The target is a HEAT repeat-containing protein from Halobacteria, possibly a single domain of it: MPQSWDEFRDDIASGDAERVNPVIEEISAWDIDERVRSFEDLFDGLTTLYGASEDGYVRQSCVRVASELAPGLAAAVNLQDEQTASPDRETVVDQTDALCGFFLEAVTDEDGRVRQSAKQGLQDVFRTYDTLDERDTIEAVRAELDEMATRYDGKRREHLEEARRTANASLDSPLTRMVQDVAEQLDK

The starting design is a 64-residue minibinder: MNYFEYLYERALRRAGGDEREAARLAVAAFVQLPYDKHRKAKRRGEVDDDEEIDVEAKLKRYLR

Here is the predicted structure of the unmutated complex.
């Protein structure tokens, strides 16, 4: 079995940046095949550890590692002739949806470091949705962030509003315009 | 053949000749490296978290 939760669990739970950062660096170098195949096992482990940990740094580490599982850009950019590196679109969308739900939970965490990392994870999720042309989903998540913000005050509300602005930035993304420009120019 | 034309030709084969889908795939492939570098810089604190990169300007250099 390739990379699994058992391989990374102790380092992620350690509370030690010198052990967590190499895990993030390793996963950041995975191709889309590795991310998709490893997702279910790692995501289940990360969310379980997140829910069990009273240490905000360990919870933040779970969020940081989960962000490296976001497959969208990697899925879109794998232009090899071989289809073995091209995962099913529905699978990529489902995995991105799972990440989105996790980061929406974490953006209300009591620990400010966790909330900041969750906002960054939502940036990865929105960029993934944008490259998959899932813009209606970004709009739905923005509406959910608006509703969530009405239920919180202080720093939690501020981070929810920052995440909402990130959704707006993704909806204003130039990618649609760039695609249109390419279609018009390379067609000639 | 420039780098973006290379990406587009591979995207077209992936998309089975669908030019709109090929354009979408090639643009996504093109922005991967600049977005990855920018994402890593944000995580390292080297740029502000709300700073954006102008990928449209980068692409326009290939489309003339």
């Amino acid at each position: 079995m390739p990379q699994s939760w058992d391989e990374f669990r102790d380092d992620i739970a350690s509370g030690d940046a010198e052990r967590v950062n190499p895990v993030i660096e390793e996963i950041s170098a995975w191709d889309i095949d590795e991310r998709v195949r490893s997702f279910e096992d790692l995501f289940d482990g990360l969310t379980t550890l997140y829910g069990a940990s009273e240490d905000g740094y360990v919870r933040q580490s779970c969020v940081r590692v989960a962000s490296e599982l976001a497959p969208g850009l990697a899925a879109a950019v794998n232009l090899q002739d071989e289809q073995t590196a091209s995962p099913d679109r529905e699978t990529v969308v489902d995995q991105t949806d799972a990440l989105c739900g996790f980061f929406l939970e974490a953006v209300t965490d009591e620990d400010g470091r966790v909330r900041q990392s969750a906002k960054q994870g939502l940036q990865d999720v929105f960029r993934t949705y944008d490259t998959l042309d899932e813009r209606d989903t970004i709009e739905a998540v923005r509406a959910e962030l608006d509703e969530m913000a009405t239920r919180y005050d202080g720093k939690r509300r501020e981070h929810l509003e920052e995440a909402r602005r990130t959704a707006n930035a993704s909806l204003d993304s130039p990618l649609t315009r760039m695609v249109q420009d390419v279609a018009e120019q390379l067609d000639k | 053949m420039n780098y973006f034309e290379y990406l587009y030709e591979r995207a077209l084969r992936r998309a089975g000749g669908d030019e709109r889908e090929a354009a979408r795939l090639a643009v996504a492939a093109f922005v991967q490296l600049p977005y990855d570098k920018h994402r890593k810089a944000k995580r390292r604190g080297e740029v502000d978290d709300d700073e954006e990169i102008d990928v449209e300007a980068k692409l326009k250099r290939y489309l003339r």

The target's site includes a hydrophobic helical face around Met178, Val179 and Val182, a loop around Leu79, and an acidic patch at Glu68 and Asp124. The binder meets it with three helices. All structures here are computer models, and all binding effects are predicted from them rather than measured. Each mutant is built on, and compared with, the best design so far, called the parent.

Changing binder Leu63 to Gln puts the first mutant far behind in the prediction. Leu63, in the third helix, packs against target Val182 and Gln185, whereas the mutant has no reliable pose. Glutamine is similar in size but polar, so this spot probably needs a hydrophobic side chain.

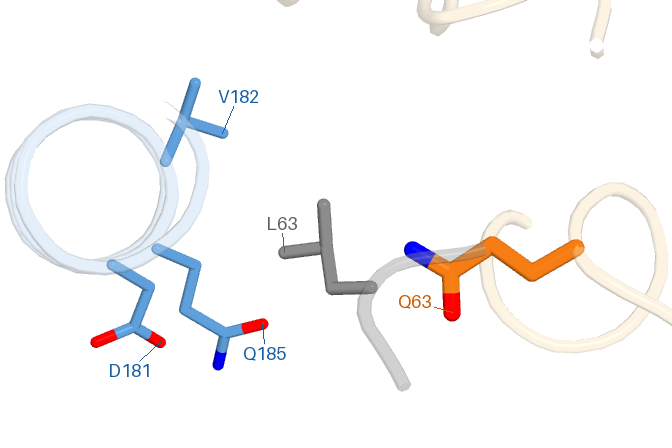
Leu63 to Gln, overlaid on the parent's pose near target Val182 and Gln185, with the old side chain gray, the new one orange and target residues blue. These views use one predicted model apiece and draw its polar contacts as dashes; the text goes by what most predictions agree on, which may be fewer bonds.

With Ala23 to Trp, Arg39 to His and Leu59 to Phe, the mutant also comes out far behind and cannot be placed confidently. The parent's Ala23 and Leu59 touch target Val182 and Met178, respectively, where large rings may not fit. Histidine would also struggle to replace Arg39's salt bridges to target Glu68 and Asp124.

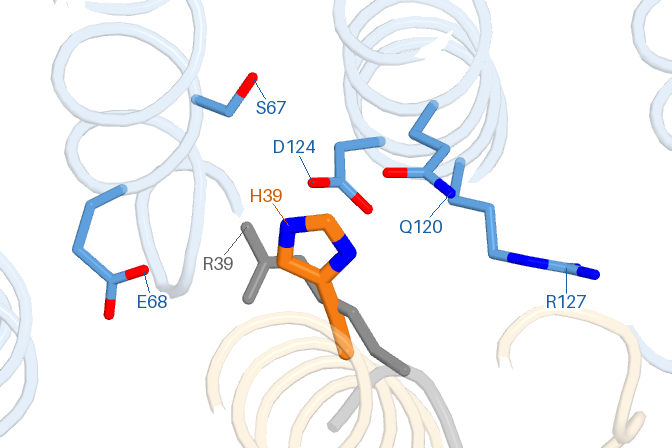
Arg39 to His, with target Glu68, Asp124 and Arg127.

Combining Tyr8 to Ile, Arg10 to Tyr, Lys42 to His and Asp49 to Ser leaves the mutant far behind, its pose uncertain. Binder Arg10's hydrogen bond to the target Leu79 backbone is at stake, as is binder Asp49's salt bridge to target Lys119. Either loss could matter.

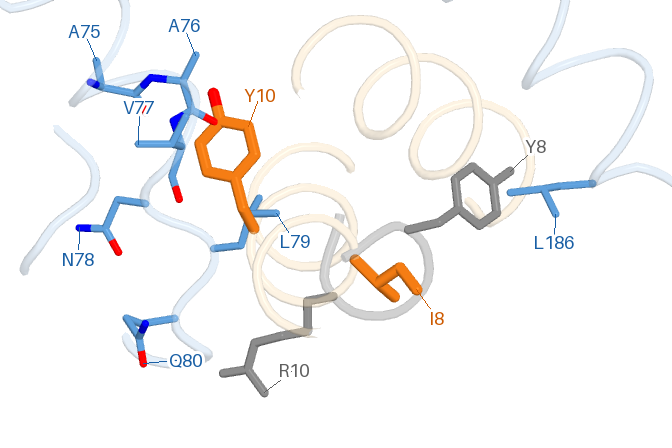
Arg10 to Tyr and Tyr8 to Ile, overlaid on the parent's pose near target Leu79, Gln80 and Leu186.

Leu7 to Glu, Val55 to Trp and Leu63 to Ala together fall far behind. No convincing pose emerges, but the old residues pack on target Leu79, Met178 and Val182, respectively. Adding charge, adding bulk or trimming a side chain could each spoil such hydrophobic contacts.

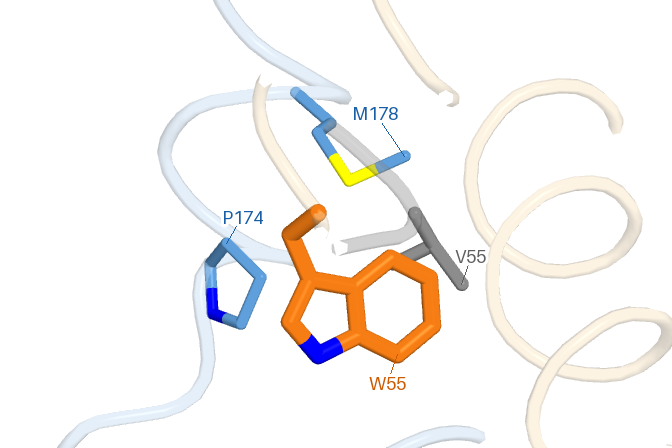
Val55 to Trp, overlaid on the parent's pose near target Pro174 and Met178.

The mutant carrying Leu25 to Val, Arg43 to Lys and Glu56 to Gln trails by a wide margin, without a dependable pose. These changes look conservative, yet glutamine cannot keep Glu56's salt bridge to target Arg177, and lysine may not reproduce Arg43's bonds to target Gln120 and Asp124.

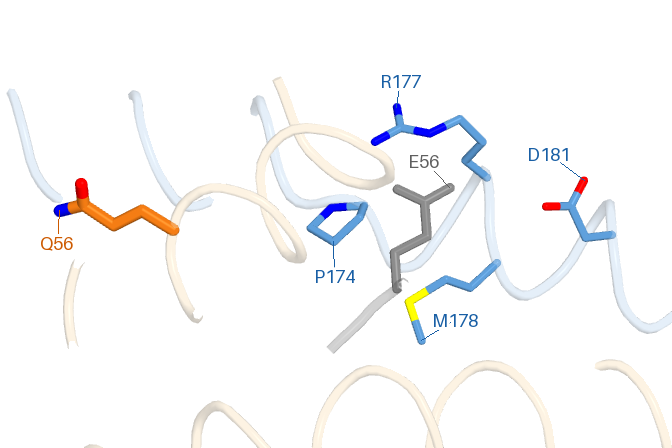
Glu56 to Gln, overlaid on the parent's pose near target Arg177, Met178 and Asp181.

Arg10 to Leu, Ala11 to Ile, Arg20 to Ile and Val31 to Ile land far behind in the prediction. The pose is unresolved. Leucine cannot hydrogen-bond through its side chain as Arg10 does, and the larger residues at binder positions 11 and 31 may crowd target Leu79 and Leu175.

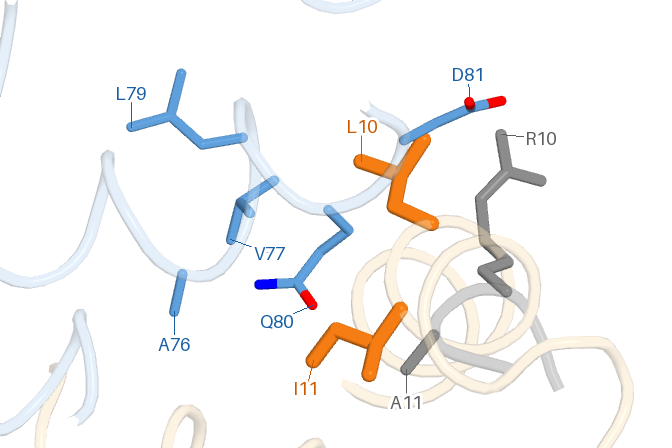
Arg10 to Leu and Ala11 to Ile, with target Leu79, Gln80 and Asp81.

With Arg14 to Lys, Glu19 to Arg, Arg24 to Ser and Val47 to Ile, the mutant comes out ahead and becomes the parent. Binder Arg19 turns a repulsion from target Asp187 into a salt bridge, a plausible source of the gain. Lys14 gives up a hydrogen bond to the target Asn78 backbone, keeps one to Ser86 and packs on Leu79. Ser24 touches target Val179, where the arginine sat near the like-charged target Arg89. Ile47 makes no lasting contact.

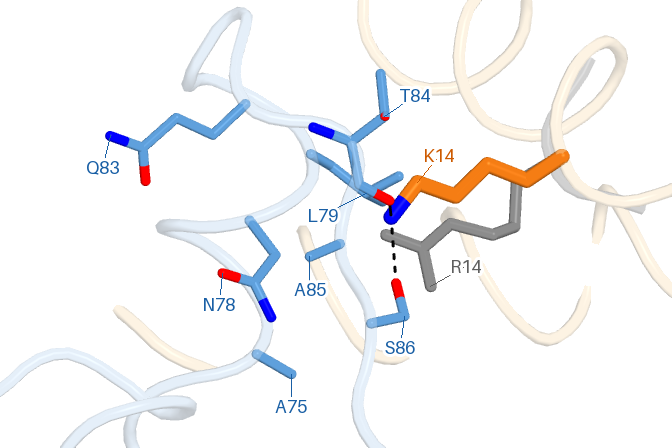
Arg14 to Lys, with target Asn78, Leu79 and Ser86.

Leu7 to Met, Lys14 to Leu, Tyr35 to Phe and Leu59 to Tyr drop the mutant far behind. Without a trustworthy pose, the cause is open. Leu14 cannot keep the lysine's hydrogen bond to target Ser86, and Tyr59 brings a bulky ring toward target Met178.

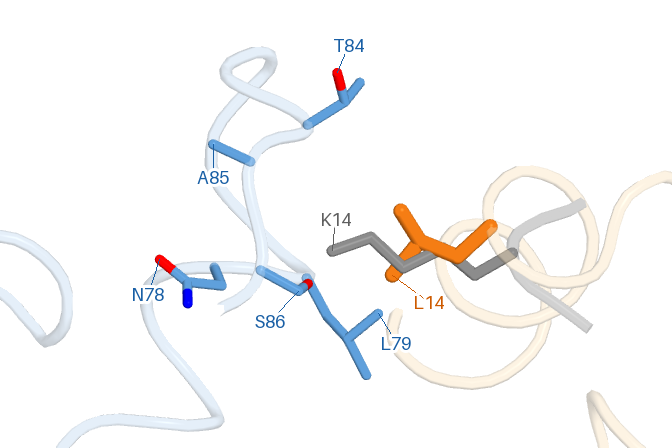
Lys14 to Leu, overlaid on the parent's pose near target Leu79 and Ser86.

Tyr8 to Leu, on its own, comes out ahead and is carried forward. Both residues pack from the first helix against target Val182 and Leu186, so the smaller leucine may simply fit better. Elsewhere, binder Arg10 gains packing on target Glu82, and binder Arg19 on target Leu186.

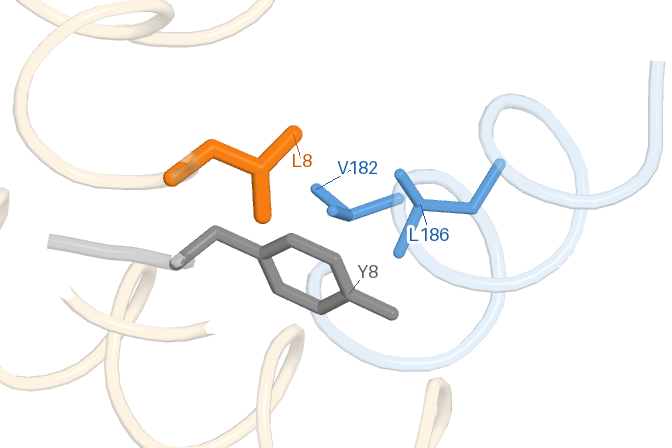
Tyr8 to Leu, with target Val182 and Leu186.

The prediction places Val31 to Met, Arg39 to Asn and Leu59 to Val far behind, with no settled pose. Short, neutral asparagine cannot form Arg39's salt bridges. The other changes reshape side chains that rest on target Leu73, Leu175 and Met178.

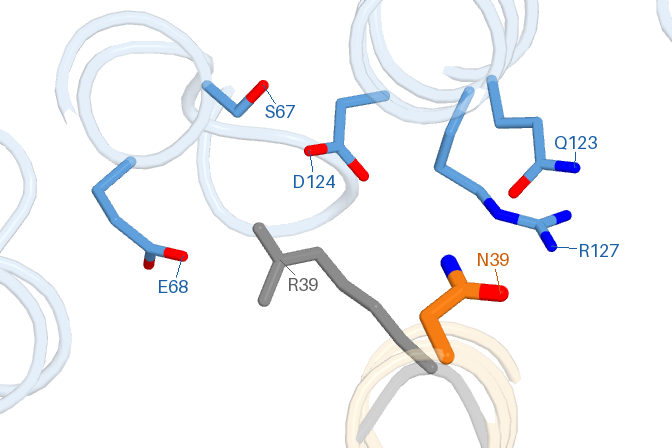
Arg39 to Asn, overlaid on the parent's pose near target Glu68 and Asp124.

Arg19 to Thr, Ala23 to Lys and Lys42 to Gly likewise come out far behind and yield no credible pose. Threonine forfeits the salt bridge to target Asp187, lysine brings charge toward target Val182 and Ala183, and glycine may loosen the binder's second helix.

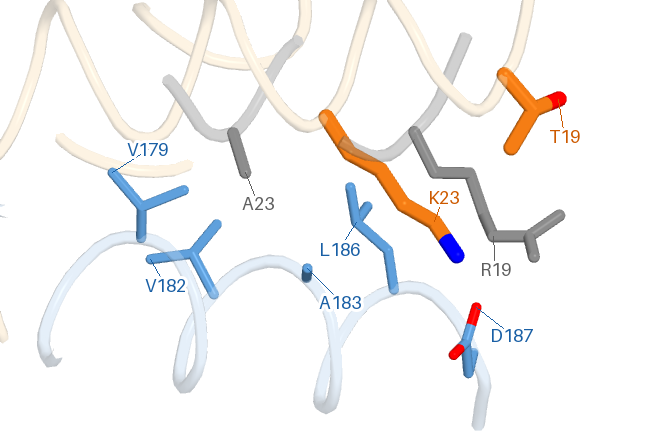
Ala23 to Lys and Arg19 to Thr, overlaid on the parent's pose near target Val182, Ala183 and Asp187.

When Tyr3 to Ile, Arg13 to Ile and Leu25 to Thr are combined, the mutant ends up far behind. Its placement is unclear. The parent's Arg13 pairs with target Glu82 and its Leu25 packs on target Ala76 and Val77, so both charge pairing and hydrophobic contact may suffer.

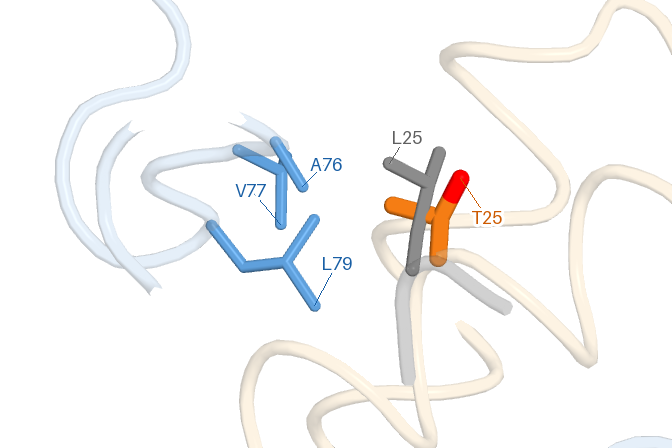
Leu25 to Thr, overlaid on the parent's pose near target Ala76, Val77 and Leu79.

Arg20 to Phe, Arg39 to Val, Asp49 to Asn and Leu59 to Ile leave the mutant well behind, again lacking a reliable pose. Phenylalanine cannot make Arg20's hydrogen bond to target Gln180, and valine offers the acidic patch no charge.

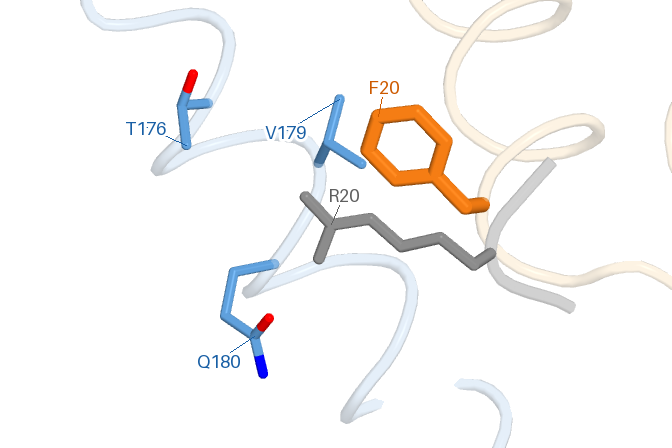
Arg20 to Phe, overlaid on the parent's pose near target Val179 and Gln180.

With Lys14 to Thr, Arg19 to Lys and Arg39 to Tyr, the mutant comes out far behind. Lys19 preserves the salt bridge to target Asp187, which points suspicion at the other changes. Thr14 only grazes target Leu79, where lysine packed on Val77 and Leu79. Tyr39 leans on target Arg127, and the salt bridges to Glu68 and Asp124 are gone.

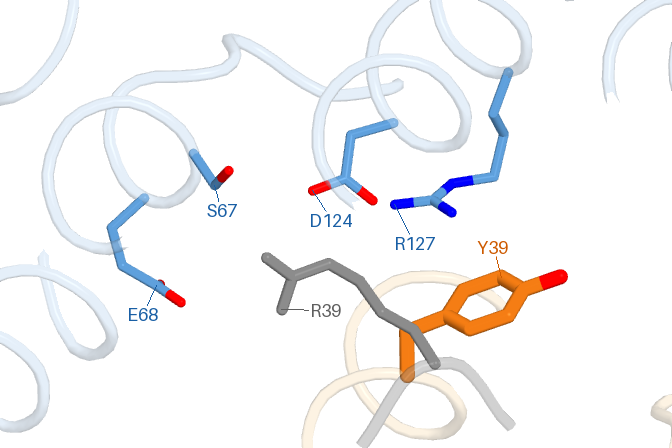
Arg39 to Tyr, with target Glu68, Asp124 and Arg127.

Tyr6 to Asp, Asp48 to Glu and Ala57 to Glu move the mutant ahead, making it the new parent. None of these positions touches the target consistently, before or after. Binder Ala23 gains packing on target Val179, but the contacts do not really explain the result.

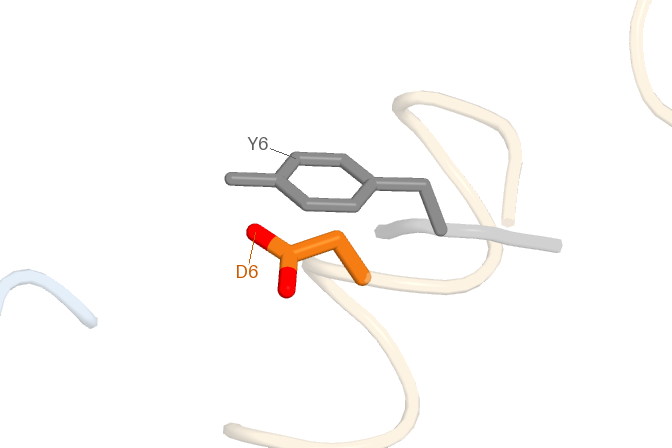
Tyr6 to Asp, with no target residue near enough to be drawn.

Leu8 to Asn, Ala23 to His and Ser24 to Arg send the mutant far behind, with no firm pose. In the parent, these positions pack on the target's hydrophobic face between Val179 and Leu186. Polar asparagine may suit it poorly, and the other replacements add bulk.

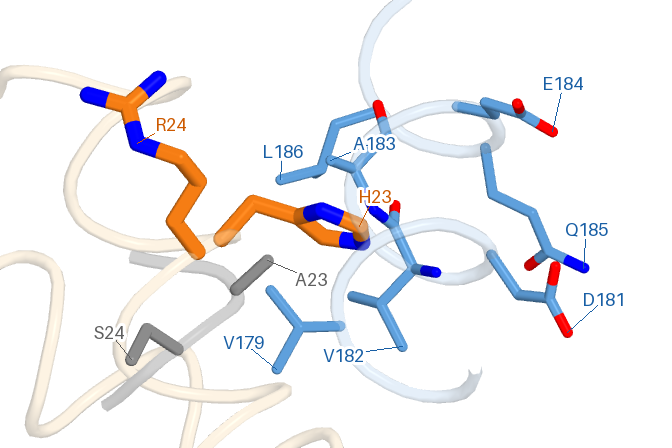
Ala23 to His and Ser24 to Arg, overlaid on the parent's pose near target Val179, Val182 and Ala183.

Ala23 to His and Ser24 to Arg, this time with Pro34 to Glu, come out ahead and are kept. The pose shifts. His23 packs on target Val182 and Ala183, while the restored Arg24 trades serine's contact with target Val179 for a salt bridge to Asp133. Binder Arg10 gains a salt bridge to target Asp81, and Leu8 leaves the hydrophobic face. Glu34 makes no stable contact, though removing proline may relax the second helix. The contrast with the previous mutant suggests that Asn8 hurts, Glu34 helps, or both.

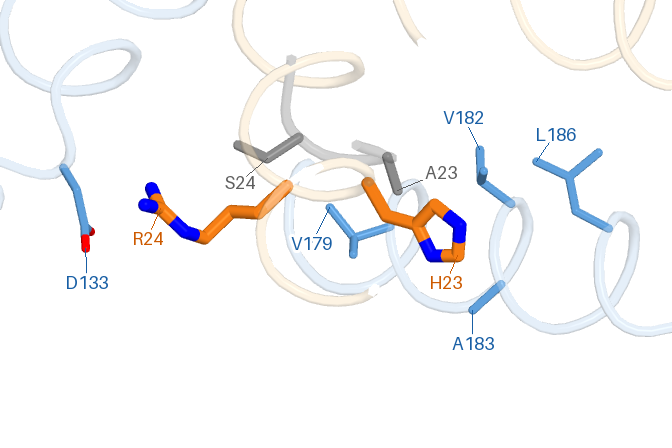
Ala23 to His and Ser24 to Arg, with target Asp133, Val182 and Ala183.

Arg10 to Phe alone falls far behind in the prediction. The arginine packs on target Leu79, shares a backbone hydrogen bond with Gln80 and pairs with Asp81, while phenylalanine merely brushes Leu79. Binder Arg13 also loses contacts with target Gln80 and Glu82, suggesting that Arg10 anchors the first helix on this loop.

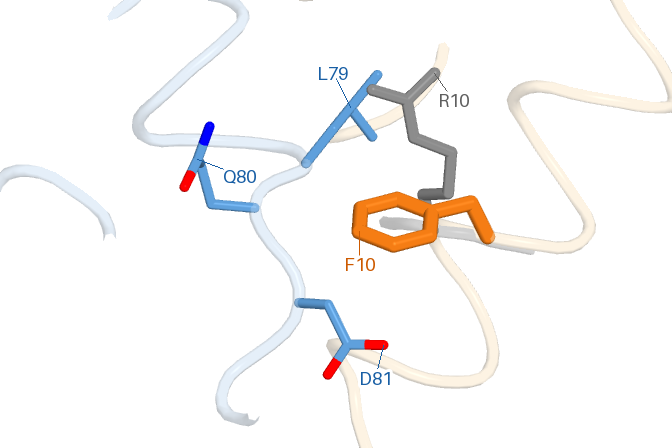
Arg10 to Phe, with target Leu79, Gln80 and Asp81.

The best design overall is the mutant that adds His23, Arg24 and Glu34 to the earlier retained changes. It comes out far ahead of the start in the prediction, with a confidently modelled interface: MNYFEDLLERALRKAGGDRREAHRLAVAAFVQLEYDKHRKAKRRGEIEDDEEIDVEEKLKRYLR

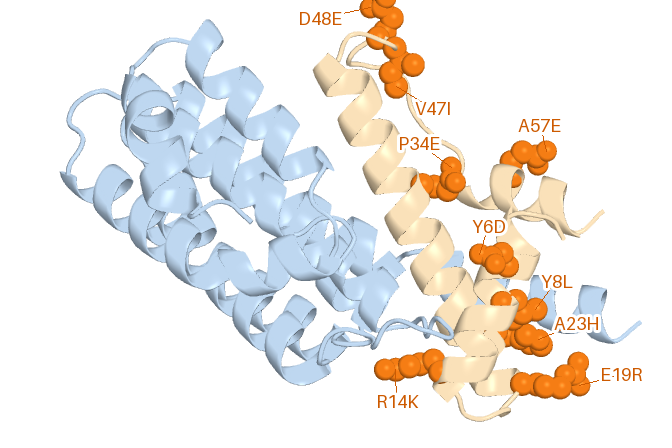
The final complex, with the target pale blue, the binder pale orange and side chains that differ from the start as orange spheres.

Against this target, the predictions favor a hydrophobic center bordered by complementary charges. Binder Phe4, Val27, Val31, Val55, Leu59 and Leu63 cover the target's face from Leu175 to Val182, and His23 can sit alongside them. Binder Arg10, Arg13 and Lys14 hold the target loop around Leu79, Asp81 and Glu82, offering long side chains for packing and, from the arginines, salt bridges. Binder Arg39, Arg43 and Arg44 meet the acidic group of target Glu25, Glu68 and Asp124. Binder Arg24 pairs with target Asp133, and binder Glu56 with target Arg177.

Single changes give the clearest advice: keep Leu63 hydrophobic, keep arginine at position 10, and prefer leucine to tyrosine at position 8, although that contact is absent from the final pose. The predictions also disfavor replacing Arg39 or Leu59, but those changes always come with others, so their individual costs remain uncertain.